Mutating a Minibinder Against a Bacterial RNase H Domain

Our starting design is a helical minibinder of 93 residues, set against a bacterial RNase H type-1 domain-containing protein.

Starting design: DDKEYFKLAEKAEDKDGFREFVDKVQKAIRRVLRYNDDLSPEEQEKRIDKAREDIVKKMKFSENLKEVAKAYIKIIKKKLKKVLKGETNYDDQ

Target: MKARLSTDGGARGNPGPAAYGYVLEAEDGTVLDARGEAIGVATNNVAEYRALLAGLEKAVELGLGDVEVVSDSELLVKQMRGEYKIKNDALRELADQAERLEDRLGRVTYIAVRREHNELADRLVNEALDALSG

In silico complex, binder last:
């Protein structure tokens, strides 16, 4: 079964209070899961990877075998596609975790999109960050 | 950029075959870059070329899939040269 995993992460400050968001959709557009979560102080790039990990973990839980990851983080997409090296140790560890999840899924592809095509995941990030400041 | 990827994906008559080829190539590149960063850029490129050739040998290709795969390889080789030169390696602010 093919699914789309839309991911976003962000921080208020870099580093700063951070959150991730993801939306996991079946091919017909049915939302299988959607989640936003604050993760404490982190960089934007760490938050983006945390979104990826959370979404892939859920995809493994659901037994999905073909996941199209959609992200507005060009860095993450290019790193996971092998078009950028990962020199930062924290990001490399997160990418290694993502690769282990990929092995349990089967086919995982990464596609960069513009932010206007990733609005629901972005909203989940902002809602999680807004909840911190009340 | 991803516009070129999307154009190739649209041209592929065998969408699953193209996605499988792309997935295998991406994993091969990541494996070389992750586990062989002590090698020269030229040696890393040779290992990636070898892995790509092995993928091509193992997959069944229609003529259309050969065409789009060849175009994808060309795009990736250009991007990879920049990666190996260090021009796009920065992954932190």

The binder's second helix runs across the target, pairing R19 with target D66 and R30 with target E99 and E102. Helix 1 rests on target I111, helix 4 meets target E83 and Y84, and the tail reaches the target loop from K85 to N88. All structures and outcomes here come from computational prediction of the interface, not from measurement.

1. Is the D2F variant predicted to bind the target more tightly than the starting design does? Result: No, it is predicted to bind about as tightly. Near the binder's N-terminus, D2 forms a salt bridge with target R81 and a hydrogen bond to the backbone of target A112. Phenylalanine instead lies against target V77, R81 and A112, apparently an even trade. We keep D2.

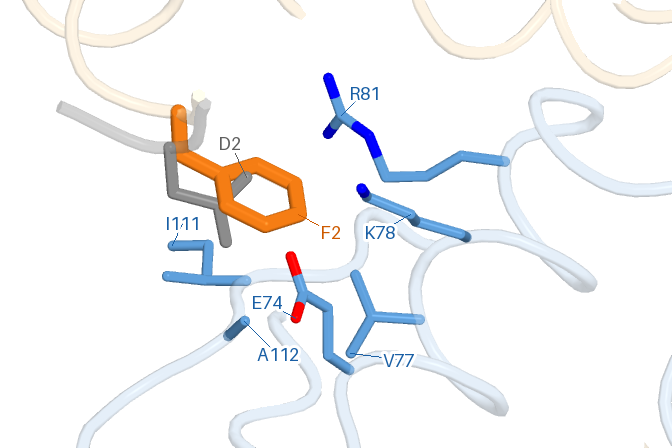
D2F beside target V77, R81 and A112, with the old side chain gray, the new one orange and target residues blue. Each close-up shows one of several predicted models, with close polar atoms joined by dashes; a bond that most other predictions lack is treated as absent in the text.

2. Would you expect T88N to destabilise the complex? Result: No, predicted stability stays about the same. Either side chain in this binder loop leans on target Y84, and the parent sequence, our best so far, is unchanged.

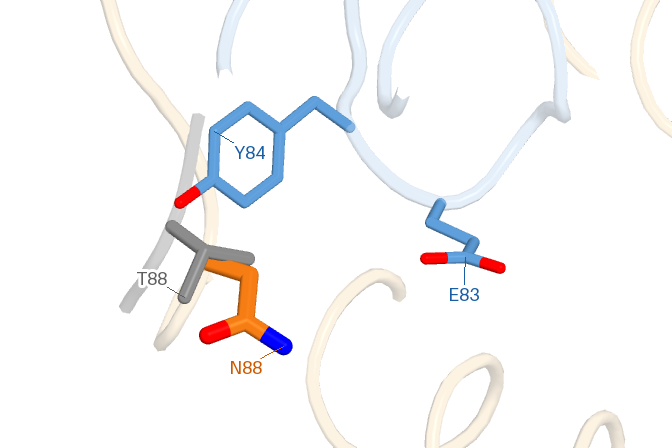
T88N beside target E83 and Y84.

3. Does D16K leave predicted affinity intact? Result: No, predicted affinity actually increases. On helix 2, D16 pairs with target R107 but sits near the acidic target D66. Lysine removes that repulsion and lies against target R107 despite their shared charge. Relief near D66 may outweigh the lost salt bridge, though contacts also shift elsewhere. D16K joins the parent sequence.

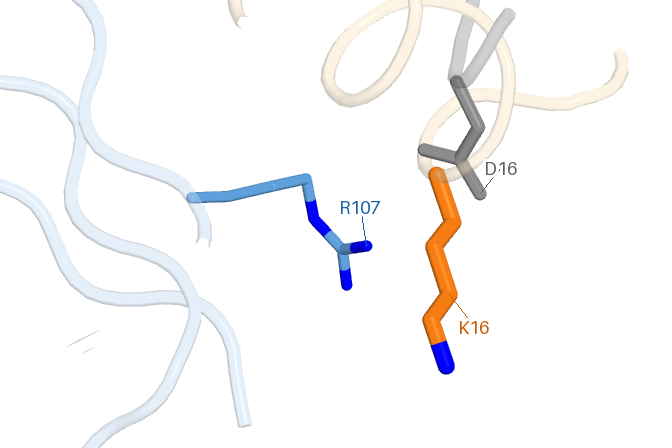
D16K beside target R107.

4. Is weaker binding predicted with Q26D, R30N and Y90M? Result: Yes, far weaker binding is predicted. In the parent sequence, Q26 and R30 hydrogen-bond to the target backbone at Y110 and M80, R30 pairs with target E99 and E102, and Y90 touches target Y84. The variant cannot be placed reliably. Shorter helix 2 side chains may fall short of their partners, but no single mutation can be blamed. None is kept.

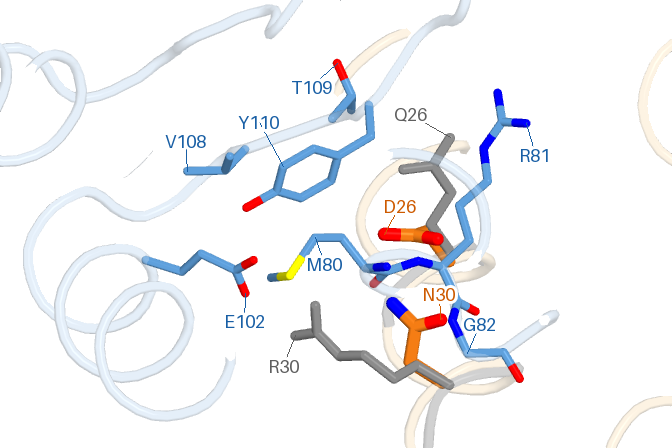
R30N and Q26D overlaid on the parent's pose, near target M80, E102 and Y110.

5. Is the variant with D23S, I29Q and R34M expected to bind more tightly than the parent sequence? Result: Yes, more tightly, by prediction. Along helix 2, S23 preserves the hydrogen bond to the backbone of target V108, and Q29 adds one to that of target R81. M34 gives up arginine's bonds to target Q79 and E99 to settle against target I86, A95 and D96, a partly nonpolar patch that plausibly suits methionine. All three carry forward, their separate contributions unknown.

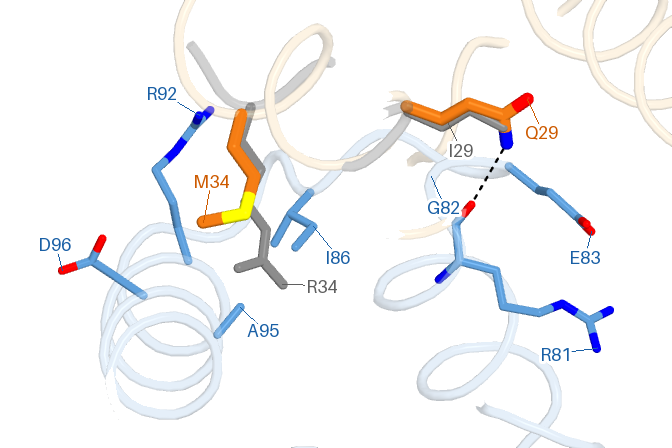
R34M and I29Q near target R81, I86 and A95, with the old binder overlaid on the new pose.

6. Would you expect I76Q to destabilise the complex? Result: No, the modelled complex is likely stabilised. On helix 4, isoleucine only grazes target E83. Glutamine's amide donates a hydrogen bond to it, which probably explains the gain. We keep Q76.

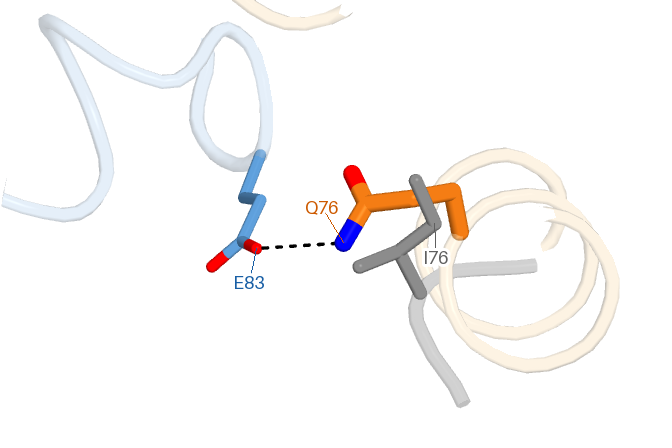
I76Q beside target E83.

7. Do T88K, N89K and D91E leave computed affinity intact? Result: Yes, computed affinity is essentially intact. These tail positions have no stable hold on the target in the current parent sequence, and afterwards E91 merely brushes target N45 and L75. We set these mutations aside.

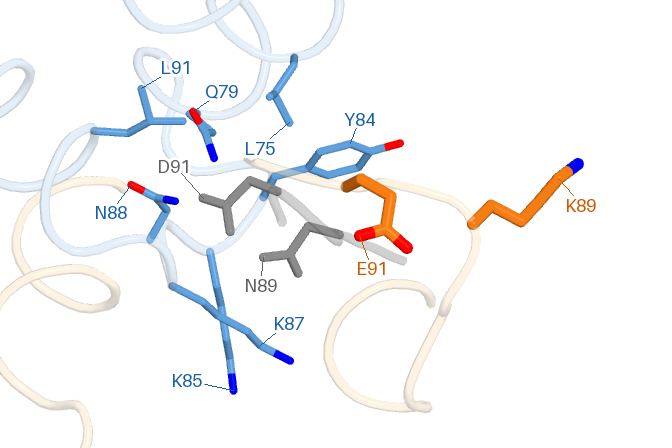
D91E and N89K near target L75, K85 and K87.

8. Would weaker binding be expected with K27R, R31K and D92M? Result: No, comparable binding is expected. Both helix 2 swaps conserve positive charge: R27 retains the salt bridge to target D103 and adds one to target E99, while K31 still pairs with E99. In the tail, M92 scarcely reaches target N88. The parent sequence stands.

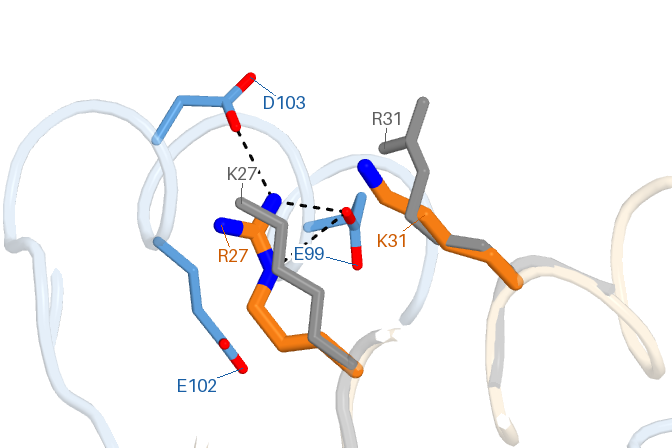
K27R and R31K facing target E99, E102 and D103.

9. Is the variant with R19E and L84E expected to bind more tightly? Result: No, it is predicted to bind less tightly. On helix 2, E19 gains salt bridges to target K2 and R107, but turns attraction to target D66 into repulsion. On helix 4, E84 loses leucine's faint contact with target K85. An acid near target D66 may again be costly, although L84E could contribute. Neither is kept.

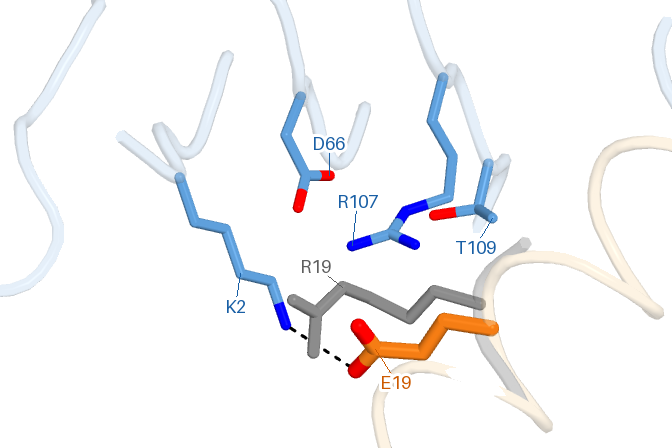
R19E among target K2, D66 and R107.

10. Would you expect D91W to destabilise the complex? Result: No, computed stability is about the same. Neither residue holds the target steadily, and the neighbouring D92's new hydrogen bonds to target Q79, K87 and N88 bring no clear benefit. D91 stays.

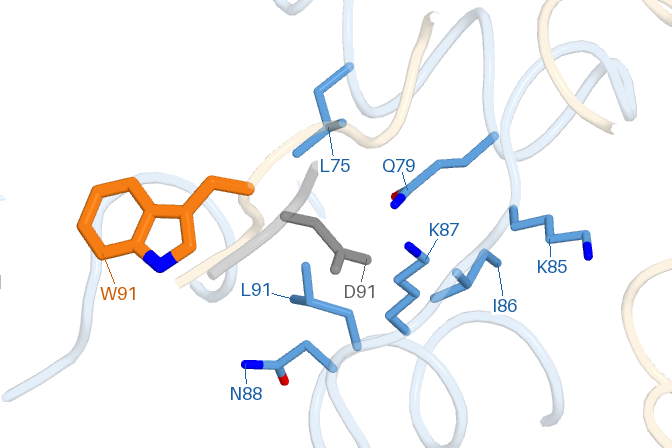
D91W near target Q79, K87 and N88.

11. Do D1E and M34W leave modelled affinity intact? Result: Yes, predicted affinity holds. The N-terminal E1 rests against target R114. W34 still covers target I86 and A95 and hydrogen-bonds to the target backbone at Q79 and Y84, but binder R31 loses its salt bridge to target E99. Gains and losses may cancel, and neither mutation carries forward.

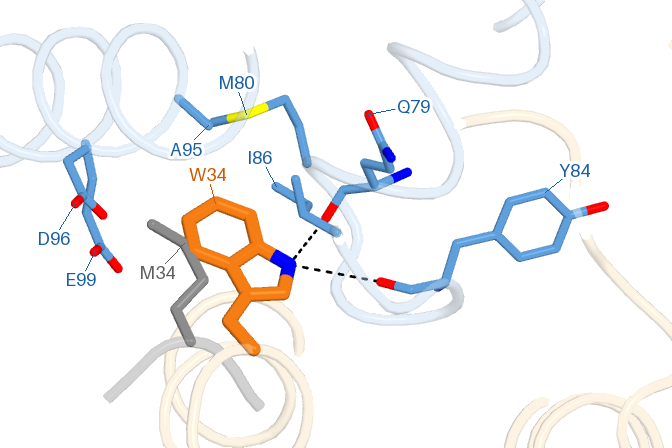
M34W among target Q79, Y84, I86 and A95.

12. Is the Y90E variant predicted to bind less well than the parent sequence? Result: No, similar binding is predicted. Here tyrosine and glutamate alike only skim target L75 from the tail, so there seems little to lose. Y90 stays.

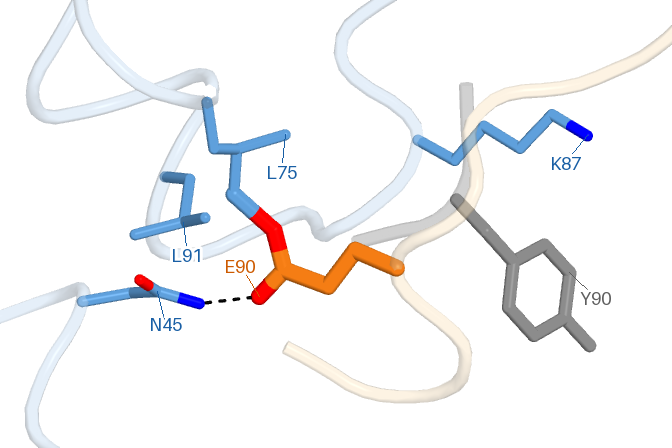
Y90E near target L75 and K87.

13. Is the variant with Y35K and L80V expected to bind more tightly? Result: Yes, tighter binding is predicted. On helix 2, K35 loses tyrosine's contacts with target D96 and E99, while V80 on helix 4 hardly meets target G82. These local changes do not explain the gain. It may be indirect, since binder V83 now touches target E83 and Y90 hydrogen-bonds to the backbone of target K85. Both mutations enter the parent sequence.

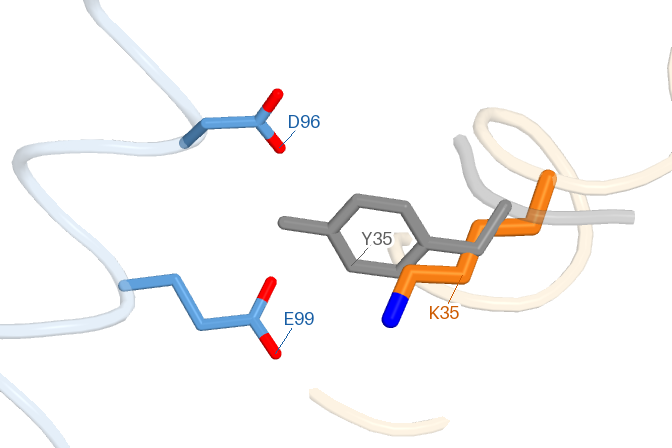
Y35K beside target D96 and E99.

14. Would you expect D2W, Q76S and Q93H to destabilise the complex? Result: Yes, the modelled complex is likely destabilised. W2 loses the bonds to target R81 and A112, the short S76 lets go of target E83, and the terminal H93 keeps its backbone bond to target N45. Design 6 makes Q76S a plausible cause, especially as position 2 tolerates phenylalanine, but tryptophan may behave differently. We discard all three.

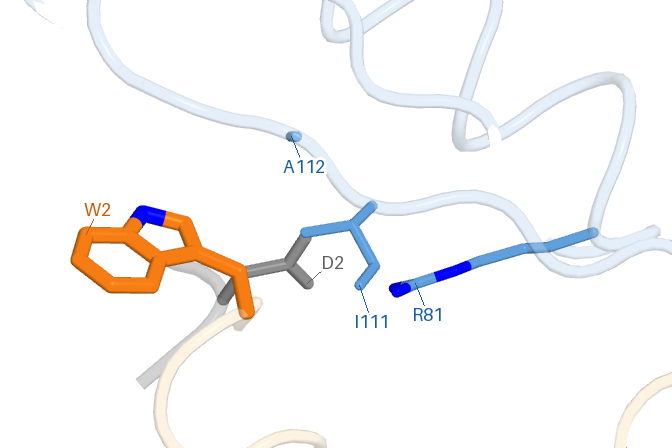
D2W beside target R81, I111 and A112.

15. Do Y90W and D92F leave computed affinity intact? Result: No, predicted affinity drops. In this parent sequence the tail is engaged: Y90 nestles against target L75, Y84 and K87, and D92 hydrogen-bonds to target Q79, K87 and N88. Neither bulky replacement keeps a lasting contact. Designs 8 and 12 may tolerate changes here because these positions are largely unattached in their parent. We keep Y90 and D92.

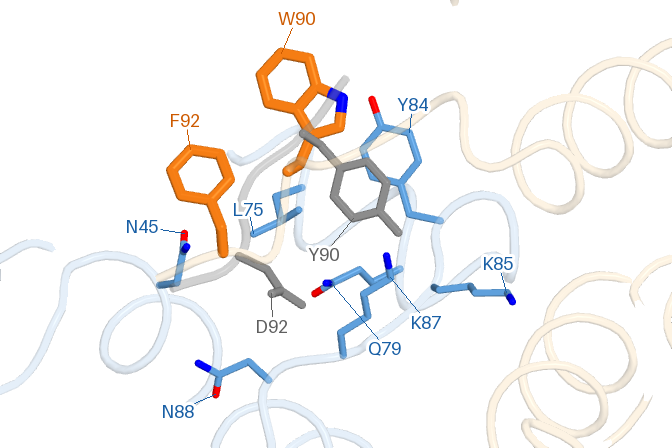
D92F and Y90W near target L75, Q79, K87 and N88.

16. Would weaker binding be expected with V22N, R30A and Q44D? Result: Yes, much weaker binding is predicted. Beforehand, V22 on helix 2 touches target T109, R30 holds target M80, E99 and E102, and Q44 on helix 3 grazes target K85. Afterwards no trustworthy arrangement emerges. As in design 4, losing R30 is a suspect, though it is never mutated alone. None is kept.

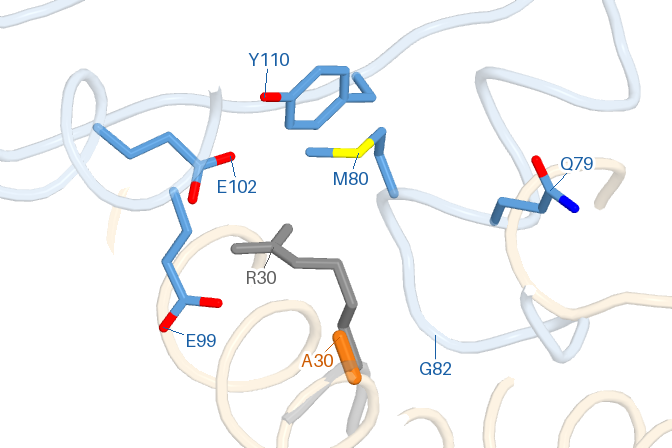
R30A overlaid on the parent's pose, near target M80, E99 and E102.

The best overall is design 13, carrying D16K, D23S, I29Q, R34M, Y35K, I76Q and L80V. It is predicted to bind far better than the starting design.

Final sequence: DDKEYFKLAEKAEDKKGFREFVSKVQKAQRRVLMKNDDLSPEEQEKRIDKAREDIVKKMKFSENLKEVAKAYIKIQKKKVKKVLKGETNYDDQ

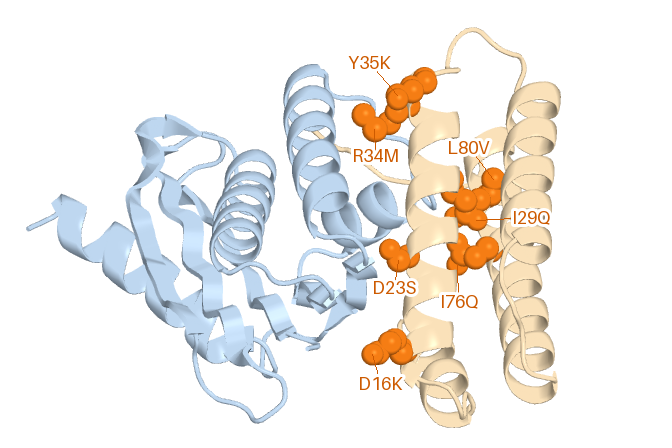
The final complex, with the target pale blue, the binder pale orange and side chains that differ from the start as orange spheres.

What, then, does this target want? The predictions favor an interface carried by helix 2: arginine at 30 for target E99 and E102, basic residues at 27 and 31 for the same acidic stretch, and glutamines at 26 and 29 to reach the target backbone. They favor positive charge at 16 and 19, and accept methionine or tryptophan at 34 against target I86 and A95. Beyond that helix, they favor glutamine at 76 for target E83 and, where the tail is engaged, tyrosine at 90 and aspartate at 92.

They discourage acids near target D66, shorter side chains at 26, 30 or 76, and larger aromatics at 90 and 92 together. Only D16K and I76Q improve predicted binding as single mutations, so the remaining preferences are inferences from grouped changes.